A tyrosine on a helical face of the target, a DUF4142 domain-containing protein from Verrucomicrobiota, marks the site considered here. Alanines and a phenylalanine lie near it, and lysines, an arginine and a glutamate make up the charged part of the site. The binder is a nanobody, numbered sequentially along its chain. Every structure and binding effect described here is computed, and none is measured.

Target sequence: MKLTRLLPAALLALTPILATAANPAPASCCGQMPAGTMTCPAFAQKIAMVDLLEIQLGKVAQTNASLPATKKFGAYMVASHTEINARLAKVAAECGIPLPTQLDAPSQATLQKLSALKGPAFDKTYIPAMVAGHTQVLAMVKSFASTCPNPQMKKFAEKITPILAKHLSAAQKVQAQMQKDGLLP

Starting nanobody: QVKLEESGGGSVQTGGSLRLTCAASGRTISTYDMGWFRQAPGKEREFVSGISWYLGDTGYADSVKGRFTISRDNAKNTVDLQMNSLKPEDTAIYYCAARKGGDWTRDEEEYSYWGQGTQVTVSS

Predicted structure:
């Protein structure tokens, strides 16, 4: 049975996640944040969700993609987001922020959609989604880094900014080659 | 388990060249970031050069830029350090290191596997 749901792609994971966590993180982590800014718990939980999804999608890409470049990009996502998530876990623990260990419903739906694709259909969906998702996450991380008063969380955000920029550049390079080869518009 | 073994060290005069090779065994290094570090007598170990597995991006300490070149050969499971225009201050034990990640780093603590080191001596 095909998954034809209208659920947003997980790489549009900048959609507001309903704060379903039972308790807010201790106030000492990001204390008082300017109005309208993302809190430290929300940021950490969002990055953890991105990491979980990117790792699982990257594993799927290694088996389901048709292009060697897409498979290699998937392996890169697994290695890099595993490292990002490990760094995040250290900072979150210092702040008493619980992190998700399983995909939320929208991310699970995205994983199921992409897992059902094989060959060129996988590449044509995965790579544009990687470009769009990393564009949005990179912007979010830069904005958070500029406003977060907590030194450890700010340092984490600043450290992953160039890493995510490299991810975006790598995805854009694969997308550009696919466009040149007539596989994408 | 990755096991690393350096070779190619030795004595050379100022201005000379050496090529160090790090041979890996136990696993392929095709998805490992690799680094060279060095330790002169009485000094802390310092970063020399690194190479990422994904894009092959390289990095160098300022003291060796333009003189040293890191390269990898995944088919031979090796990483090389070509060292040209050697100076007495390049005298050190040189170590190969590997990490599982997405990029090389200057931070030695981020490397999980290390070779035994090979001596490079540059005389006047």
């Amino acid at each position: 049975m095909k998954l034809t749901r209208l659920l947003p792609a997980a790489l549009l994971a900048l959609t507001p996640i309903l704060a379903t966590a039972a308790n807010p993180a201790p106030a000492s982590c990001c204390g008082q944040m300017p109005a309208g800014t993302m809190t430290c718990p929300a940021f950490a939980q969002k990055i953890a969700m991105v990491d979980l999804l990117e790792i699982q999608l990257g594993k799927v890409a290694q088996t389901n993609a048709s292009l060697p470049a897409t498979k290699k990009f998937g392996a890169y996502m697994v290695a890099s987001h595993t490292e990002i998530n490990a760094r995040l876990a250290k900072v979150a623990a210092e702040c008493g922020i619980p992190l998700p260990t399983q995909l939320d419903a929208p991310s699970q739906a995205t994983l199921q959609k992409l897992s059902a694709l094989k060959g060129p259909a996988f590449d044509k969906t995965y790579i544009p989604a990687m470009v769009a998702g990393h564009t949005q996450v990179l912007a979010m991380v830069k904005s958070f880094a500029s406003t977060c008063p907590n030194p450890q969380m700010k340092k984490f955000a600043e450290k992953i900014t160039p890493i995510l920029a490299k991810h975006l550049s790598a995805a854009q390079k694969v997308q550009a080659q696919m466009q040149k080869d007539g596989l994408l518009p | 388990q990755v096991k690393l073994e350096e070779s190619g060290g030795g004595s050379v005069q100022t201005g000379g060249s050496l090529r160090l090779t790090c041979a890996a065994s136990g696993r392929t290094i095709s998805t490992y970031d690799m680094g060279w570090f060095r330790q002169a007598p009485g000094k802390e170990r310092e970063f020399v050069s690194g190479i990422s597995w994904y894009l092959g991006d390289t990095g160098y300490a300022d003291s060796v830029k333009g003189r040293f070149t890191i390269s990898r050969d995944n088919a031979k499971n090796t990483v090389d350090l070509q060292m040209n225009s050697l100076k007495p201050e390049d005298t050190a034990i040189y170590y190969c290191a590997a990490r599982k990640g997405g990029d090389w780093t200057r931070d030695e603590e981020e490397y999980s596997y290390w070779g035994q080191g090979t001596q490079v001596t540059v005389s006047s």

That tyrosine is the target's Y76, and the nanobody meets it with W53 and Y54 of CDR2. The binder's D57 (CDR2) and D103 (CDR3) form salt bridges with target K166. Also in CDR3, R99 pairs with target E83 but lies near the positive target R87, while the binder's E110 sits close to the negative E83. Each variant is made from the best design so far, called the baseline, and is compared with it.

The first variant combines W53L in CDR2 with G101P in CDR3, and the result is a large predicted loss. In the baseline, W53 rests against target A75 and Y76, while G101 only grazes target A79 and E83. The variant cannot be placed reliably on the target, so its contacts are unknown. Leucine offers less surface than tryptophan and proline restricts the backbone, but a double mutation does not separate these effects.

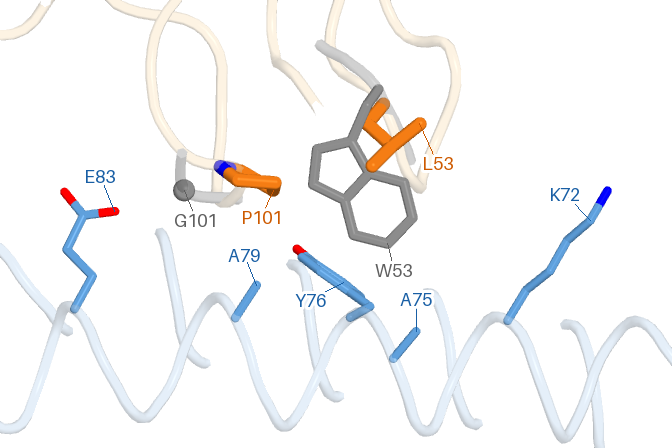
W53L and G101P near target A75, Y76, A79 and E83, with old side chains in gray, new ones in orange and target residues in blue. Only one of the repeated predictions is pictured each time, with dashes for its possible hydrogen bonds; the description keeps to bonds found in a majority of the models.

Pairing S52N in CDR2 with E110D in CDR3 gives a far better predicted binder. Position 52 makes no lasting contact with the target as either serine or asparagine. At position 110, the glutamate lies near the like charge of target E83, whereas the aspartate forms salt bridges with target R87 and K159. Elsewhere, binder D107 gains a bridge to K159 and binder D57 loses its bridge to target K166.

Aspartate is one methylene shorter than glutamate, and it plausibly puts the same charge among better partners, although S52N may also contribute. Both mutations enter the baseline. In this new model, binder G101 makes a backbone hydrogen bond to target S80, and W53 also touches target K72.

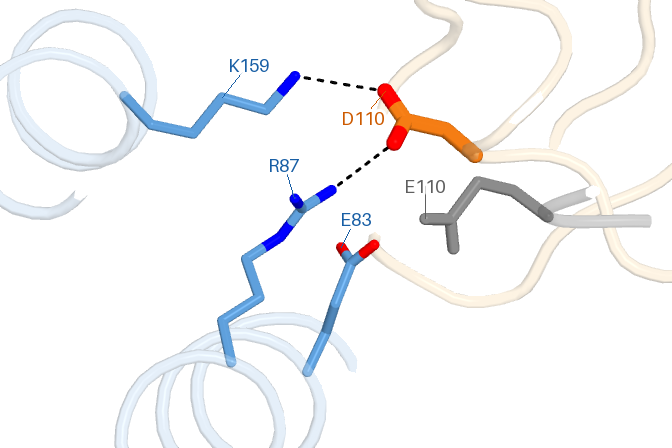
E110D with target E83, R87 and K159.

Y54D in CDR2 together with K100H in CDR3 is far inferior by the score. The baseline's Y54 lies against target K72, F73, Y76 and A170 and makes a backbone hydrogen bond to K72, while K100 hardly reaches target E83. No dependable complex emerges for the variant. Replacing an aromatic ring with a small carboxylate in largely nonpolar surroundings is a likely cost, though the histidine's share is unknown.

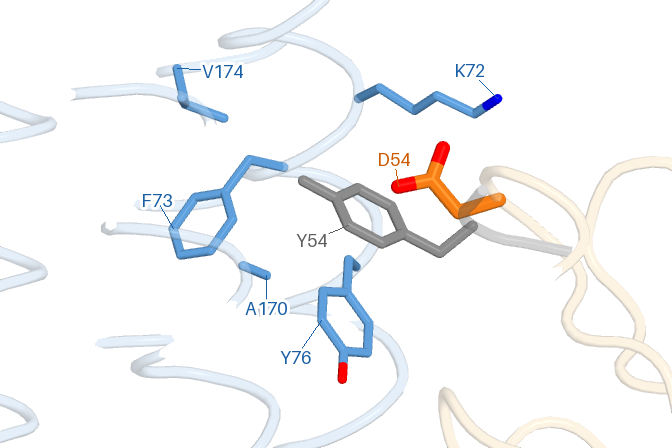
Y54D laid onto the earlier design's pose, with target K72, F73, Y76, A170 and V174.

W53L on its own leaves predicted binding about unchanged, and the baseline keeps its tryptophan. Leucine does not maintain the indole's contacts with target K72, A75 and Y76, but its neighbours rearrange. Binder Y54 gives up its packing against target K72, F73 and A170 in favor of A75 and A79, and binder L55 comes to rest on target Y76. This repacking may compensate for the missing ring. The result also casts suspicion on the proline in the first variant, although the baseline has changed in between.

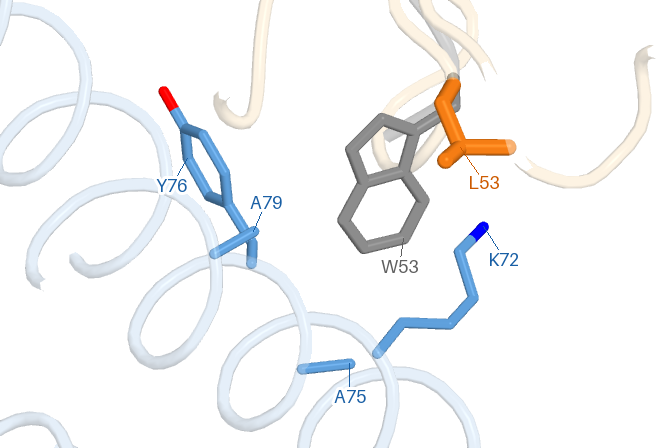
W53L beside target K72, A75, Y76 and A79.

A large predicted loss follows from Y54E combined with D103Y. The mutations remove both the ring that nestles among target K72, F73, Y76 and A170 and the CDR3 carboxylate that pairs with target K166. The variant's position on the target is uncertain, so there is no evidence that the new tyrosine makes up for the old one. Either change could explain the loss.

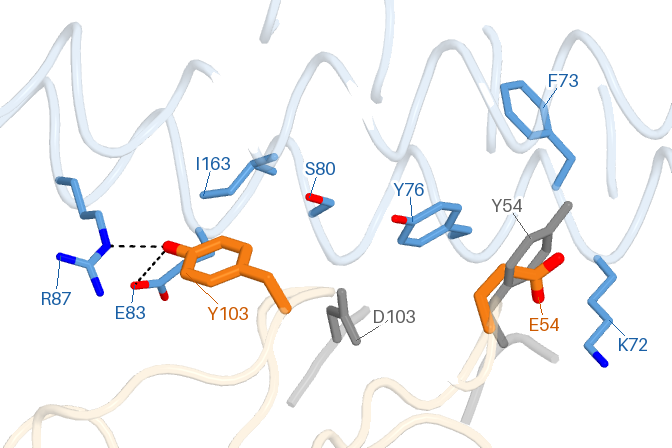
Y54E and D103Y with target residues including K72, F73, Y76, E83 and R87.

With Y54F and D110I, the nanobody is a much poorer predicted binder. Phenylalanine keeps the ring that lies against target F73 and Y76 and drops only the hydroxyl. Isoleucine, however, cannot form the salt bridges that D110 makes with target R87 and K159. Chemistry points to the lost charge as the more drastic change, but without a trustworthy model of the complex or a test of Y54F alone, the hydroxyl cannot be called dispensable.

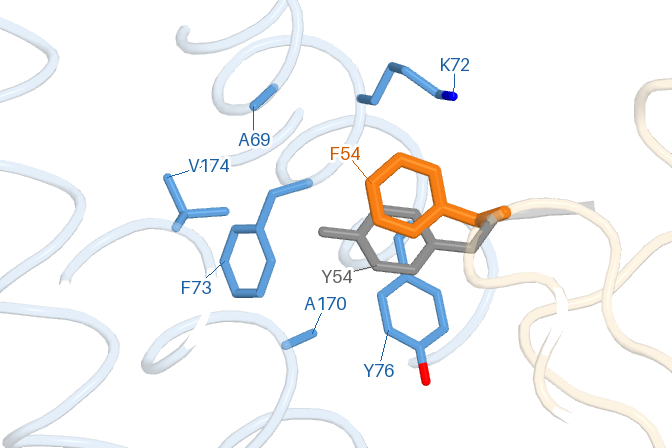
Y54F among target A69, K72, F73, Y76, A170 and V174.

The single mutation G101E brings a large predicted loss. In the baseline, this CDR3 glycine comes close enough to the helix for a backbone hydrogen bond with target S80. With glutamate, the nanobody finds no well-defined placement. Glycine has no side chain and can adopt backbone angles that other residues resist, so the loop may depend on its size or flexibility. A negative charge near target E83 probably adds to the cost.

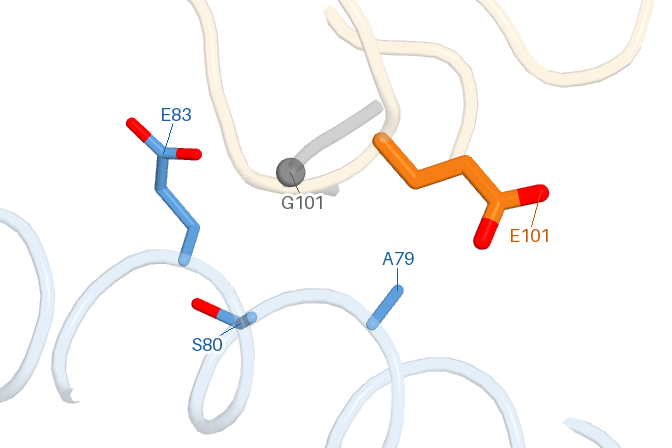
G101E next to target A79, S80 and E83.

G101H, at the same position, is inferior by the score, though less severely. The histidine leans against target E83, and the backbone hydrogen bond to target S80 disappears. The new side-chain contact apparently does not repay the disturbance to the loop. Histidine's lack of negative charge may explain why it costs less than glutamate.

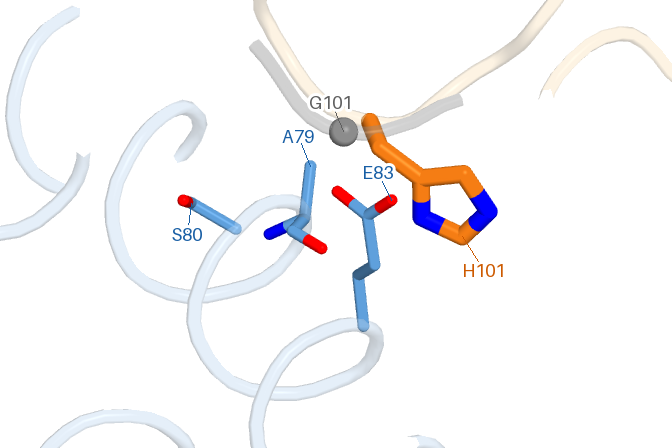
G101H with target A79, S80 and E83.

Changing CDR3 by G102R and D110F makes a far poorer predicted binder. G102 only brushes target Y76 in the baseline, while D110 pairs with target R87 and K159. The modelled complex is too uncertain to show new contacts. As with D110I, a nonpolar group replaces an acid that faces positive residues, but a long arginine in place of glycine could be disruptive in its own right.

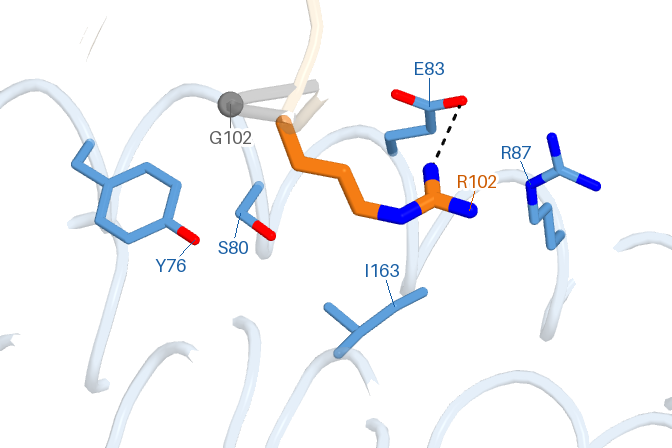
G102R with target Y76, S80, E83, R87 and I163.

The adjacent mutations K100R and G101M produce a large predicted loss. Arginine settles against target E83, which the lysine scarcely reaches. Methionine retains the backbone hydrogen bond to target S80 and adds packing against target E83, I84 and I163. These contacts do not explain the outcome, and they show that a fuller-looking interface need not be a more favorable one.

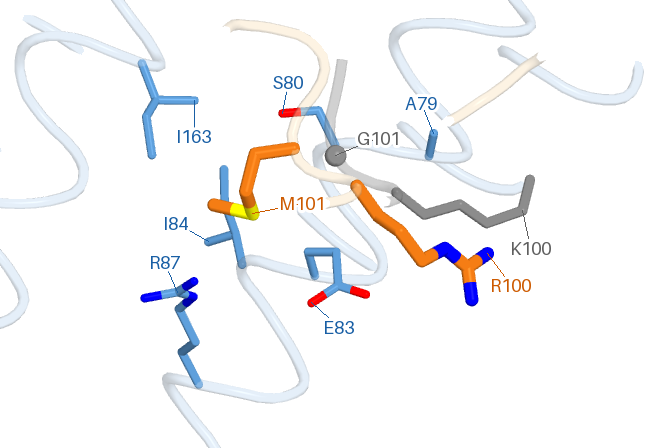
K100R and G101M with target residues including S80, E83, I84 and I163.

G101E combined with D103F is far inferior by the score. The baseline uses these positions for the hydrogen bond to target S80 and the salt bridge to target K166, and the variant has no reliable binding geometry. Since G101E alone already causes a large loss, this pair says little about phenylalanine at 103.

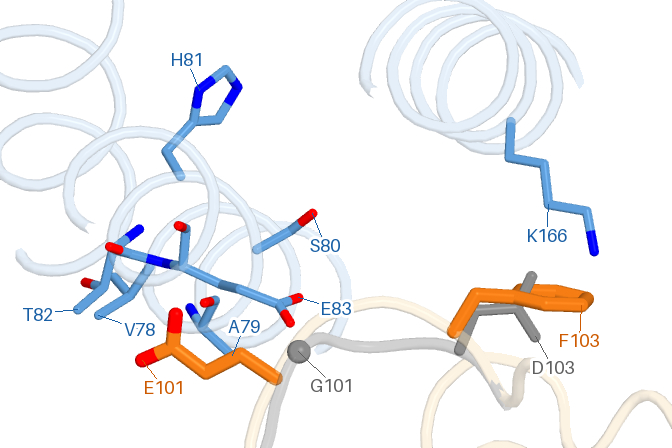
G101E and D103F laid onto the earlier design's pose, with target residues including A79, S80, E83 and K166.

At the same two positions, G101T and D103G yield a much poorer predicted binder. Threonine introduces a branched side chain where the loop approaches target S80, and glycine removes the carboxylate that pairs with target K166. The prediction does not settle on a complex, and the cost cannot be divided between the two mutations.

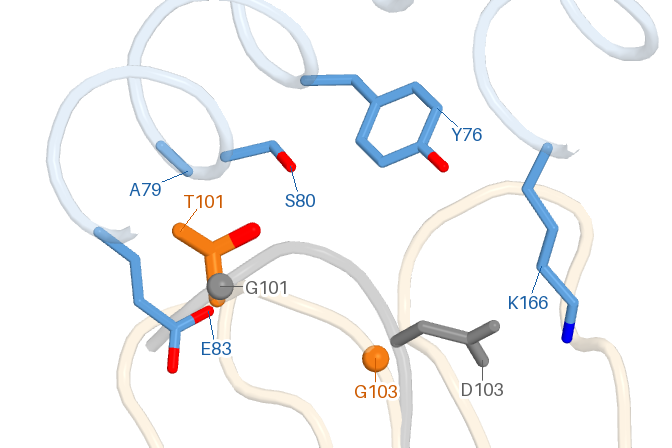
G101T and D103G laid onto the earlier design's pose, with target Y76, A79, S80, E83 and K166.

G101D alone is a large predicted loss. Where glycine hydrogen-bonds to target S80, aspartate leaves the nanobody without a convincing fit. Both acids, each tested singly, cost more than histidine here. That pattern suggests a general penalty for a side chain at 101, compounded by repulsion from target E83.

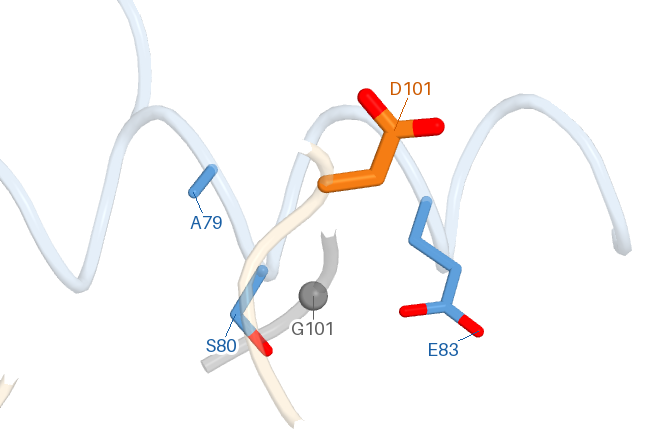
G101D beside target A79, S80 and E83.

Back in CDR2, W53D is a poorer predicted binder. The tryptophan covers target K72, A75 and Y76, whereas aspartate holds no stable contact, even with the lysine. Leucine also loses these contacts yet is roughly neutral, so their loss is not a sufficient explanation. More likely, a charged group that prefers water suits this largely nonpolar patch less well than a hydrophobic one.

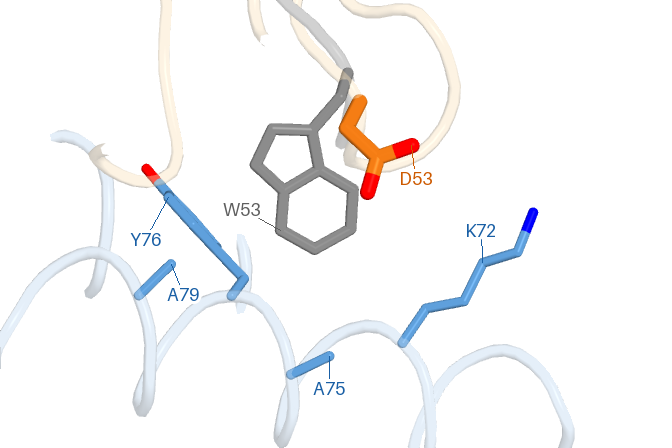
W53D with target K72, A75, Y76 and A79.

W53F with the CDR3 mutation D107W proves far inferior by the score. A smaller ring replaces the indole that lies on target K72, A75 and Y76, and a bulky neutral group replaces the acid paired with target K159. The variant's contacts cannot be assigned with confidence. Because position 53 tolerates leucine, D107W is the likelier cause, although it is not tested alone.

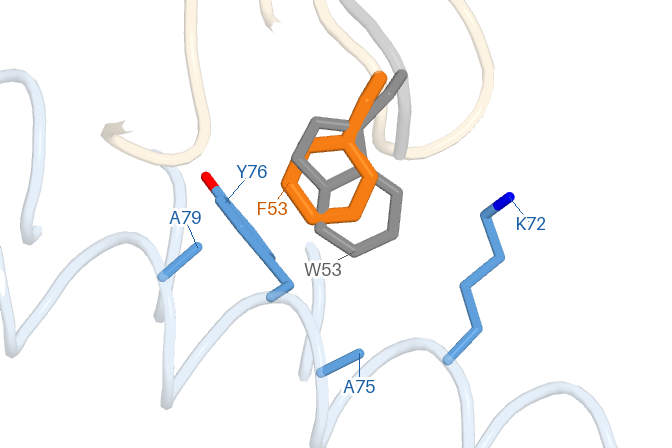
W53F near target K72, A75, Y76 and A79.

D33N, in CDR1, gives a predicted gain and joins the baseline. Neither aspartate nor asparagine makes a persistent contact with the target. The accompanying change is that binder D110 loses its salt bridge to target K159 while keeping the one to R87, so the contacts do not account for the gain. Removing a charge while preserving shape might affect the neighbouring loops or the overall electrostatics, but that is conjecture.

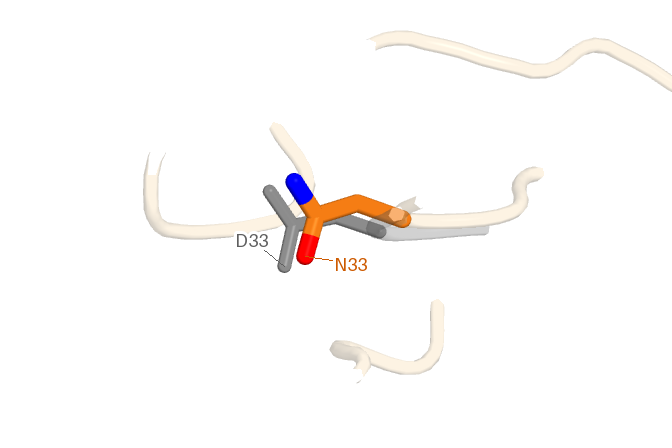
D33N, with no target residue close enough to be drawn.

The best design overall carries D33N, S52N and E110D. It is a far better predicted binder than the starting nanobody, and its interface is modelled with confidence.

Final nanobody: QVKLEESGGGSVQTGGSLRLTCAASGRTISTYNMGWFRQAPGKEREFVSGINWYLGDTGYADSVKGRFTISRDNAKNTVDLQMNSLKPEDTAIYYCAARKGGDWTRDEEDYSYWGQGTQVTVSS

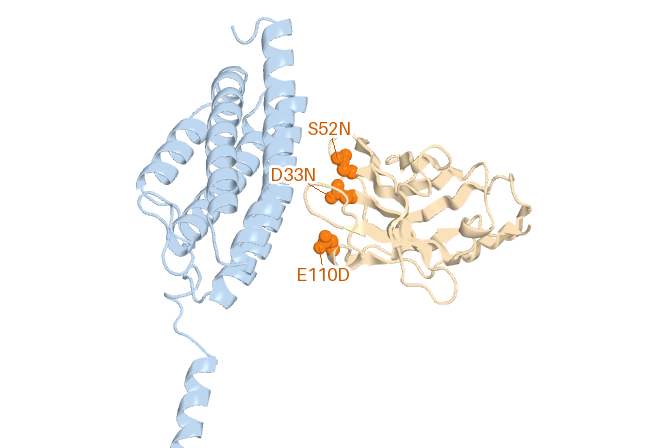
The whole final complex, with the target in pale blue, the binder in pale orange and the side chains that differ from the start as orange spheres.

Against this target, the predictions favor hydrophobic packing from CDR2 and complementary charges from CDR3. Binder Y54 supplies an aromatic ring against target K72, F73, Y76 and A170, with W53 beside it on K72, A75 and Y76. Position 53 accepts leucine but fares worse with aspartate. In CDR3, the favored design pairs binder R99 with target E83, and binder D103, D107 and D110 with target K166, K159 and R87, respectively. Every variant that replaces Y54 or one of these aspartates is a large predicted loss, though each also carries a second mutation.

The predictions also favor glycine at binder position 101, where the loop hydrogen-bonds to target S80. Away from direct contact, they prefer asparagine to aspartate at 33, while asparagine at 52 is supported only in company with D110. They argue against acids at 53 or 54, nonpolar replacements for the CDR3 aspartates, and any of the side chains tried at 101, including those that add contacts.